The target is the phosphocarrier protein HPr from Actinomycetes.

Target sequence: MPDRSVVIASANGLHARPASLFVQAVAASGLAVELTRGDKTLNASSILGLISLGLQHGDEVTLHAEGDNADAVLDDLAGFLGTDHDA

Starting minibinder sequence: SARRRRYWREMDRLLRGKPAADRERVRRAGRRGDGPALRQAIIDVFVDDPDLETQVIAATFIDFLDEEAQ

A model of the two together, with the target as the first chain:
Amino acid sequence: MPDRSVVIASANGLHARPASLFVQAVAASGLAVELTRGDKTLNASSILGLISLGLQHGDEVTLHAEGDNADAVLDDLAGFLGTDHDA
Amino acid sequence: SARRRRYWREMDRLLRGKPAADRERVRRAGRRGDGPALRQAIIDVFVDDPDLETQVIAATFIDFLDEEAQ
Repeated sequence: MPDRSVVIASANGLHARPASLFVQAVAASGLAVELTRGDKTLNASSILGLISLGLQHGDEVTLHAEGDNADAVLDDLAGFLGTDHDA
Repeated sequence: SARRRRYWREMDRLLRGKPAADRERVRRAGRRGDGPALRQAIIDVFVDDPDLETQVIAATFIDFLDEEAQ
């Protein structure tokens, strides 16, 4: 099962703006993407779901997806999370 | 404050589309000044809302609450 780990780079974590942009990117991929932090896994289709995890700068998360283009999608999404959107 | 009043006007607009119990939960937490309860109520009411713009507005309200708690 394809997955990709990344460290949250945004200085203020995954708050409303980066969370909304991330969810829009997931929607554009056409894939069901899951995000895991510690023991919690959720569908990355909900902005408020992501915010409920309290993701901070430096937190490591793992993205999971299946589908024909899953590896490329996961690379792009991990690249997004690994970029500081608060600079 | 004017900023706080603006955020509550937006939230009240969103709440008009929600069941009365959900509206009252959010408004009650706000009246009590219970930041953690308010934050959680907003998440619970809007997390499954299919309208992405609505979720953006609710998430922005949560950012405002988190700033006030600083």

All structures and binding effects described here come from prediction rather than measurement.

The first trial makes Val47Trp/Gln55Ile in the starting design. Val47, on binder helix 3, rests against target Leu48 and has a backbone hydrogen bond to Ser46, while Gln55, on helix 4, hydrogen-bonds to target Ser46 and the backbone of Ile47 and Leu48. The pair is predicted to diminish binding sharply and is dropped. Trp47 meets target Leu48 and Gly49, and Ile55 meets target Ile47 and Leu48, but the hydrogen bonds at both positions disappear. The added nonpolar surface apparently does not compensate.

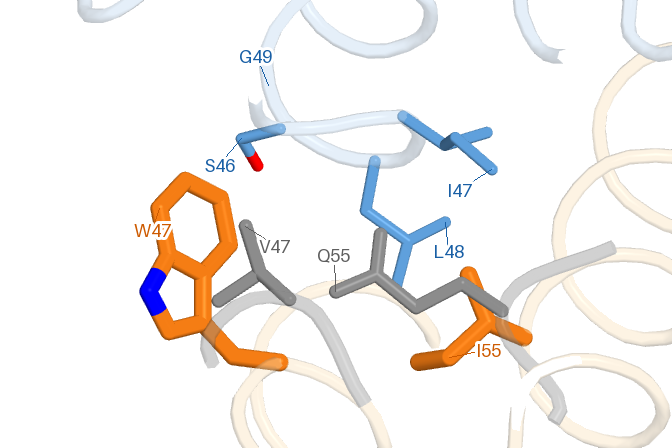
Val47Trp/Gln55Ile beside target Ser46, Ile47, Leu48 and Gly49, with old side chains gray, new ones orange and target residues blue. Here and below, any dashes link polar atoms that lie close in one sampled model; the text goes by what most predictions agree on, which may be fewer bonds.

Trial 2 places Gln55Lys/Thr60Glu on helix 4, replacing the same hydrogen-bonding glutamine and a threonine that grazes target Ala16. This combination is predicted to boost binding and becomes the running best. Lys55 lies against target Ile47 and Leu48, probably through its long hydrocarbon stem, while Glu60 stays peripheral. Binder Ala59 gains contact with target Ile47 and Ile51, and binder Arg39 hydrogen-bonds to the Ile51 backbone. That bond also appears in trial 1, and both trials lose the bonds to target Ser46, so the closer seating of Ala59 may better explain the gain.

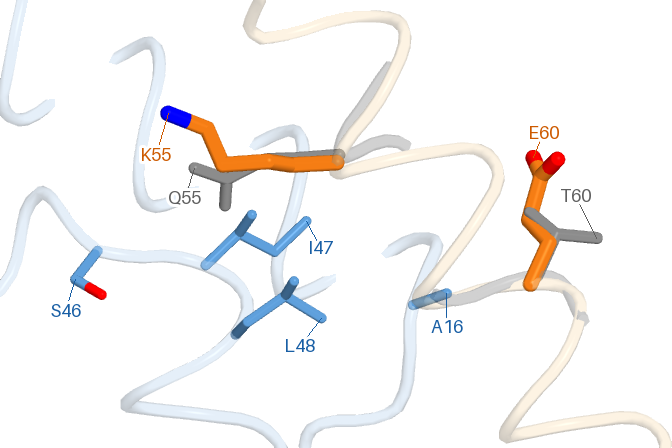
Gln55Lys/Thr60Glu with target Ala16, Ser46, Ile47 and Leu48.

In trial 3, Ile43Leu/Ala58Pro alters a helix 3 contact with target Ser52 and a helix 4 contact with target Leu48. The mutations are predicted to diminish binding greatly, and the binder can no longer be placed reliably. Proline lacks the amide hydrogen a helix needs and may distort helix 4, although the leucine could contribute.

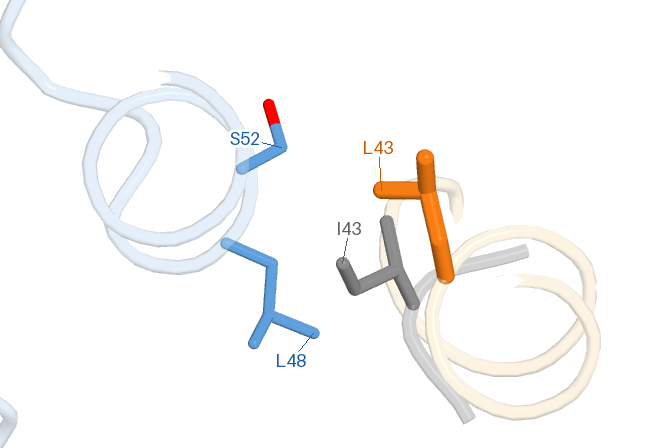
Ile43Leu laid onto the earlier design's pose, near target Leu48 and Ser52.

Trial 4 introduces Ile43Ser/Ala59Leu. Ile43 touches target Ser52, and Ala59, on helix 4, sits among target Ala16, Ile47 and Ile51. Relative to the running best, this is predicted to diminish binding severely. No dependable arrangement of the complex emerges, but leucine may be too large for the space alanine fills, and serine gives up most of isoleucine's nonpolar surface.

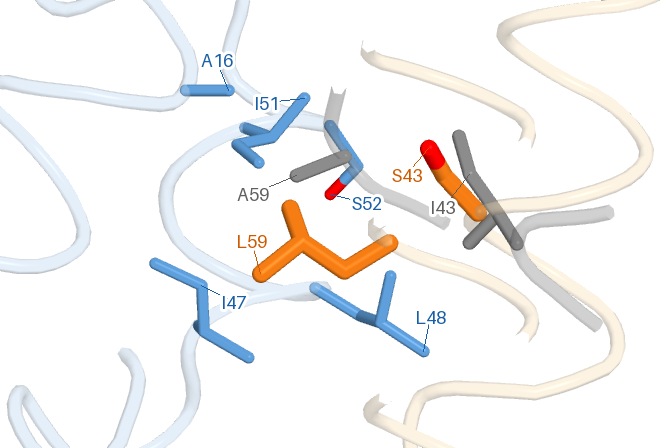
Ile43Ser/Ala59Leu with target Ala16, Ile47, Leu48, Ile51 and Ser52.

Arg39Met/Glu60Leu, in trial 5, replaces the helix 3 arginine bonded to the backbone of target Ile51 and the glutamate that brushes target Ala16. It is predicted to diminish binding by a wide margin, leaving the binder's position uncertain. A methionine side chain cannot donate arginine's hydrogen bond, which is a plausible cause, though the leucine's effect is not separated from it.

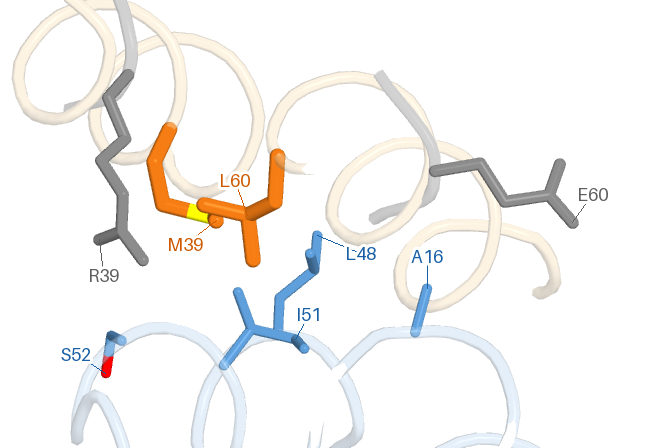
Arg39Met/Glu60Leu superimposed on the earlier design's pose, with target Ala16, Leu48, Ile51 and Ser52.

Trial 6 tests Ala59Phe/Asp63Thr, a turn apart on helix 4. Ala59 contacts target Ala16, Ile47 and Ile51, while Asp63 touches Ala16 and hydrogen-bonds to its backbone. Together the mutations are predicted to diminish binding strongly, and the bound geometry is unresolved. The ring may crowd the target, and threonine may be a poor substitute for a carboxylate, which readily accepts bonds from backbone amides.

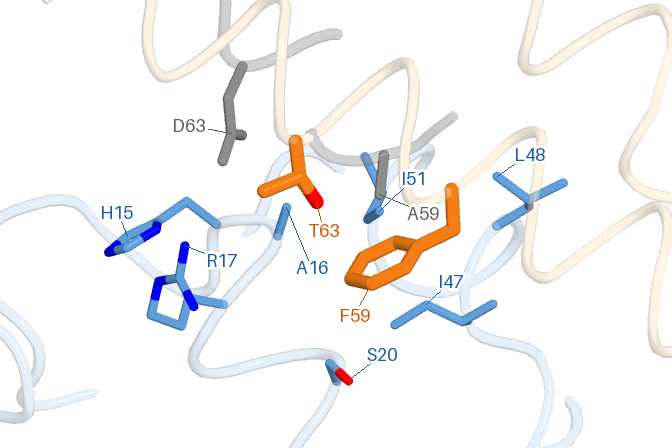
Ala59Phe/Asp63Thr among target residues including His15, Ala16, Ile47 and Ile51.

Trial 7 combines Ala20Arg/Val47Glu/Leu52Phe. In the running best, Ala20 on helix 2 has no lasting target contact, Val47 leans on target Leu48, and Leu52 on helix 4 touches target Gln24. The set is predicted to boost binding, and all three mutations enter the running best. Phe52 spreads across target Ser20, Val23, Gln24 and Ile47, whereas Arg20 remains unengaged and Glu47 only skims target Leu48. A broad aromatic ring covering a partly nonpolar patch is the likeliest source of the gain, although no variant isolates it.

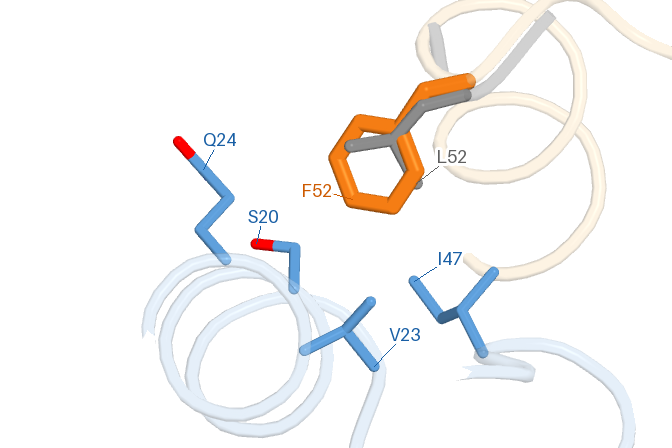
Leu52Phe with target Ser20, Val23, Gln24 and Ile47.

Glu47Met/Phe52Ile/Ala59Trp follows in trial 8, changing the light contact with target Leu48, the ring over target Val23 and its neighbors, and the alanine facing target Ala16, Ile47 and Ile51. These changes are predicted to diminish binding drastically, with no trustworthy placement of the binder. Tryptophan probably overfills the alanine's space, while isoleucine offers less reach than the ring.

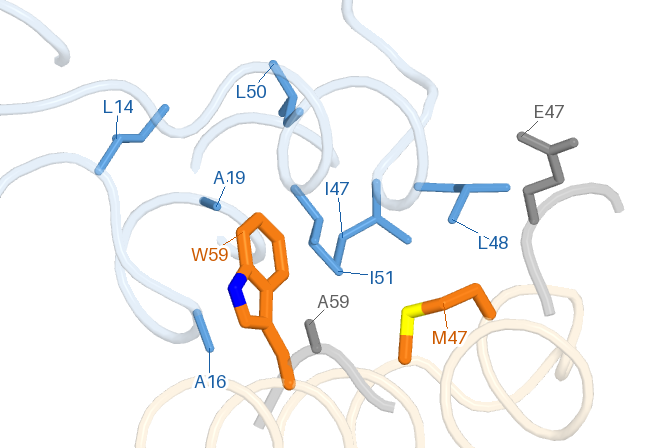
Glu47Met/Ala59Trp with target residues including Ala16, Ile47, Leu48 and Ile51.

Trial 9 exchanges adjacent helix 4 alanines through Ala58Met/Ala59Ser. The first touches target Leu48, and the second target Ala16, Ile47 and Ile51. The exchange is predicted to diminish binding, though less steeply than trial 8. Met58 holds no stable contact, suggesting that a long side chain cannot settle where alanine does. Ser59 keeps the same partners, but its hydroxyl may be poorly satisfied among these nonpolar side chains.

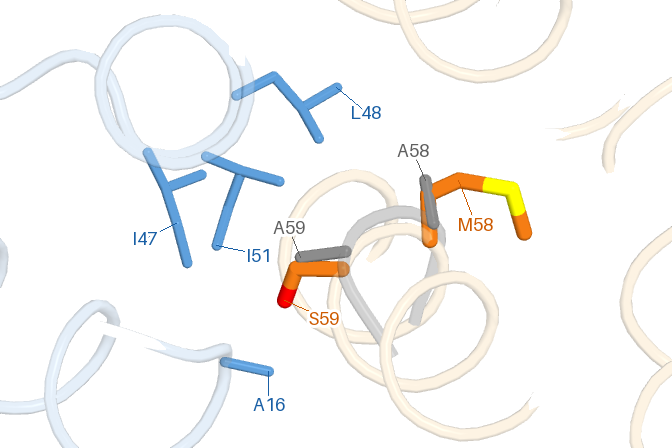
Ala58Met/Ala59Ser beside target Ala16, Ile47, Leu48 and Ile51.

In trial 10, Phe52Glu/Ile62Ser replaces the ring lying on target Ser20, Val23, Gln24 and Ile47 and a helix 4 isoleucine resting on target Ile51. The pair is predicted to diminish binding heavily. Glu52 finds no regular partner, Ser62 scarcely reaches Ile51, and binder Lys55 loses target Ile47. Polar side chains seem unable to provide the hydrophobic cover these two sites favor.

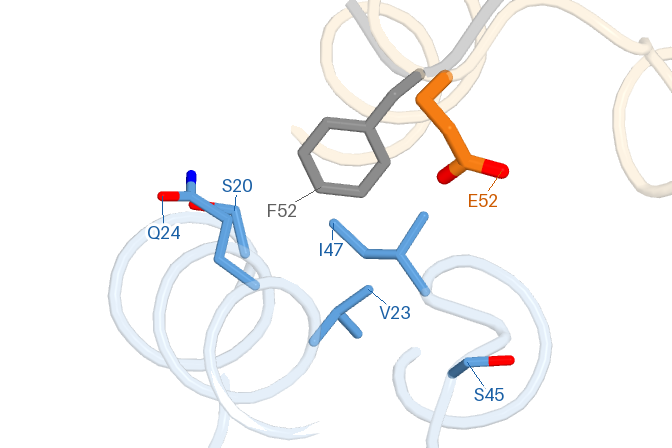
Phe52Glu with target Ser20, Val23, Gln24, Ser45 and Ile47.

Trial 11 makes Lys55Thr/Ala58Val, where both original residues touch target Leu48 and the lysine also touches target Ile47. Compared with the running best, it is predicted to diminish binding. Both new residues retain Leu48, but target Ile47 loses contact with binder positions 55 and 52. Threonine is probably too short to span both target residues, and two β-branched side chains may also suit the helix less well.

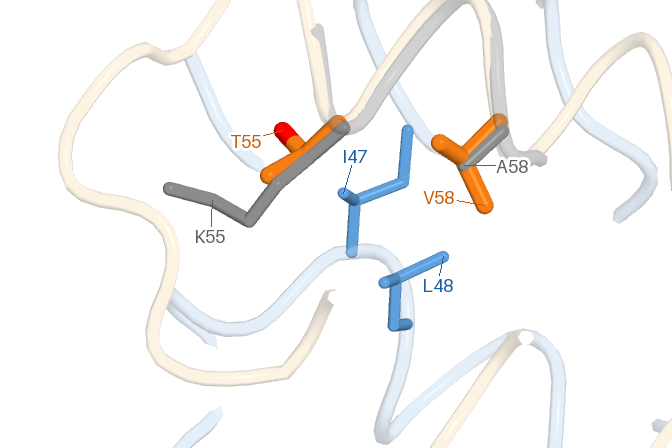
Lys55Thr/Ala58Val next to target Ile47 and Leu48.

Arg39Leu/Ala59Phe is the subject of trial 12. Arg39 bonds to the backbone of target Ile51, and Ala59 contacts that residue along with target Ala16 and Ile47. The substitutions are predicted to diminish binding sharply. The modelled complex is too uncertain to yield contacts, but loss of the arginine's donor groups and extra bulk at position 59 could each be responsible.

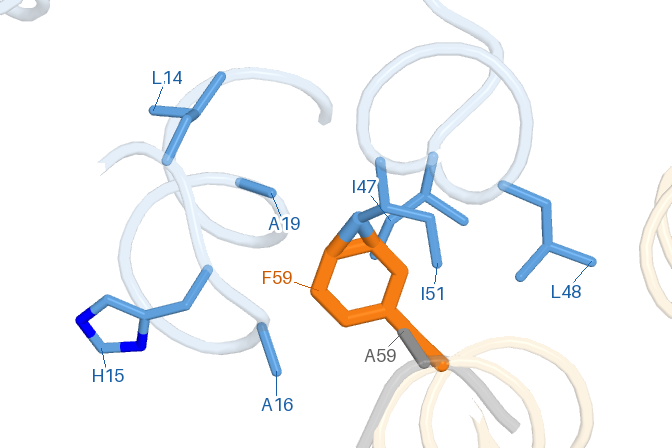
Ala59Phe among target residues including His15, Ala16, Ala19, Ile47 and Ile51.

Trial 13 applies Arg39Asp/Val56Tyr/Ala58Phe to the arginine bonded to target Ile51 and to helix 4 residues touching target Ser20 and Leu48, respectively. This trio is predicted to diminish binding greatly, and no clear binding mode remains. Aspartate cannot stand in for arginine as a donor, and two large rings may hold helix 4 away from the target.

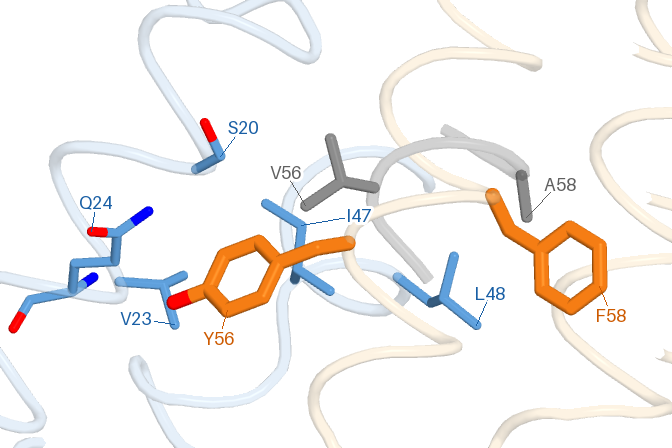
Val56Tyr/Ala58Phe with target Ser20, Val23, Gln24, Ile47 and Leu48.

With Phe46Ile/Ala59Phe, trial 14 changes a helix 3 ring that by now only grazes target Leu48, together with the alanine set against target Ala16, Ile47 and Ile51. It is predicted to diminish binding severely. Ile46 engages Leu48, and Phe59 adds target His15 and Ala19 to the alanine's partners. However, binder Ala58 and Ile62 lose target Leu48 and Ile51, respectively, and binder Ile43 shifts from target Ser52 to Ile51. The new ring appears to act as a wedge, gaining contacts at its neighbors' expense.

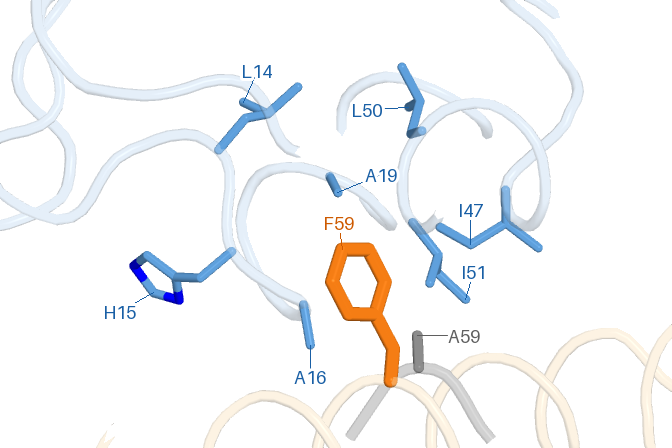
Ala59Phe with target Leu14, His15, Ala16, Ala19, Ile47, Leu50 and Ile51.

Trial 15, Ala59Met/Ile62Tyr, involves two helix 4 residues that share target Ile51, the alanine also touching target Ala16 and Ile47. Enlarging both is predicted to diminish binding strongly and leaves the binder's orientation in doubt. Even flexible methionine may be too big for position 59, though tyrosine could add crowding of its own.

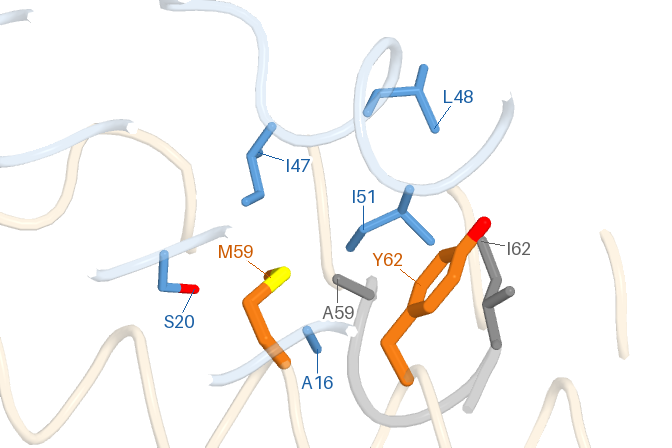
Ala59Met/Ile62Tyr near target Ala16, Ser20, Ile47, Leu48 and Ile51.

In trial 16, Lys55Arg/Ala58Pro replaces the lysine lying across target Ile47 and Leu48 and the alanine beside Leu48. The mutations are predicted to diminish binding by a large margin, without a reliable model of the complex. Arginine preserves the charge and long stem, so suspicion falls mainly on proline disrupting the helix, as it may in trial 3.

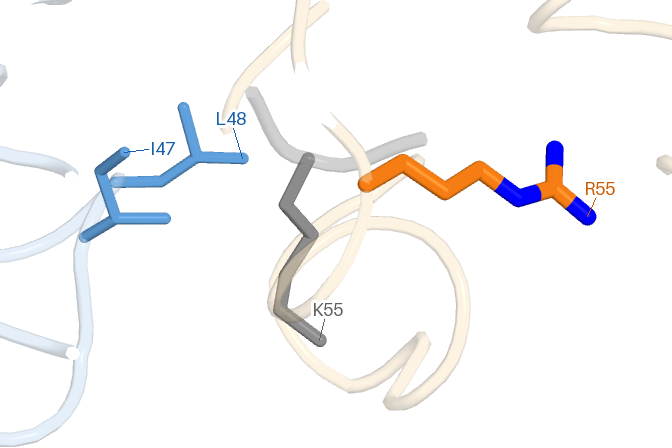
Lys55Arg laid onto the earlier design's pose, beside target Ile47 and Leu48.

Trial 17 tests Arg39Thr/Phe52Asn, at the hydrogen bond to target Ile51 and the aromatic contact with target Ser20, Val23, Gln24 and Ile47. The combination is predicted to diminish binding steeply. Neither new residue engages the target consistently, and binder Lys55 and Val56 lose target Ile47 and Ser20, respectively. Together with trial 10, this suggests that Phe52 also helps seat the neighboring turn of helix 4.

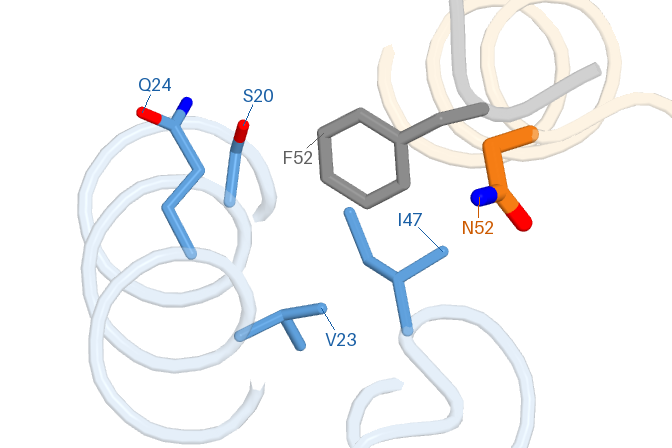
Phe52Asn with target Ser20, Val23, Gln24 and Ile47.

Trial 18 places Arg39Trp/Ile43Val/Glu47Gln along helix 3, whose original residues respectively bond to target Ile51, rest on Ser52 and brush Leu48. These mutations are predicted to diminish binding greatly. Trp39 lies against target Ile51 and Ser52 without the hydrogen bond, Val43 only skims target Leu48 and Ser52, and Gln47 remains marginal. Aromatic contact apparently cannot make up for the missing bond and the shorter side chain at position 43.

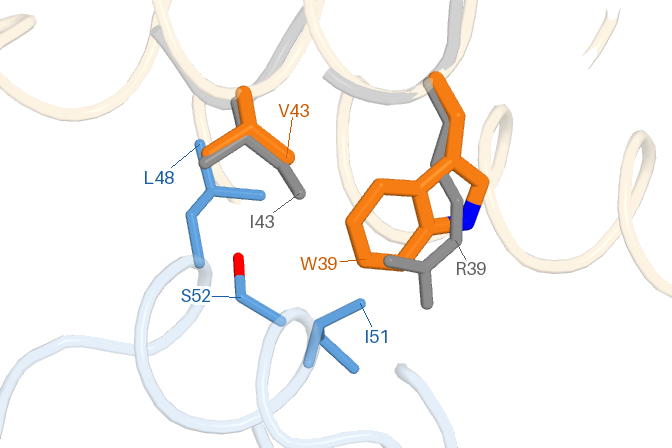
Arg39Trp/Ile43Val beside target Leu48, Ile51 and Ser52.

The best design overall is that of trial 7, which inherits the mutations of trial 2 and so carries Ala20Arg/Val47Glu/Leu52Phe/Gln55Lys/Thr60Glu. Together they are predicted to boost binding greatly over the start, and the interface is modelled with confidence.

Final sequence: SARRRRYWREMDRLLRGKPRADRERVRRAGRRGDGPALRQAIIDVFEDDPDFETKVIAAEFIDFLDEEAQ

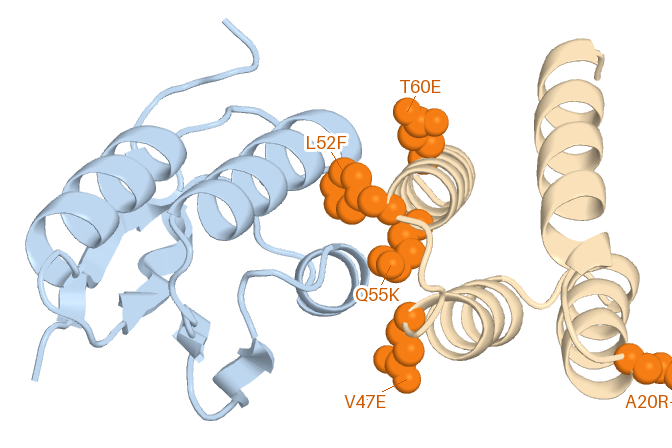
The whole final complex, with the target pale blue, the binder pale orange and side chains that differ from the start as orange spheres.

The predictions favor a binder whose helix 4 fits closely against the nonpolar surface of target Ala16, Ile47, Leu48 and Ile51. On the binder, this means an aromatic ring at position 52, a long lysine at 55, and small alanines at 58 and 59. Nonpolar Val56 and Ile62 cover target Ser20 and Ile51, and Ile43 on helix 3 meets target Ser52. Two polar binder residues complete the interface by bonding to the target backbone, Arg39 at Ile51 and Asp63 at Ala16. Binder positions 20, 47 and 60 make little or no contact, so their mutations may simply be passengers.

Because every trial changes several residues, these preferences remain inferences. The predictions weigh most consistently against larger side chains at binder positions 58 and 59, proline within helix 4, polar replacements for Phe52, and loss of Arg39 or Ile43. They favor keeping the center of the binding face small and nonpolar, with aromatic bulk at position 52, where the target appears to have room for it.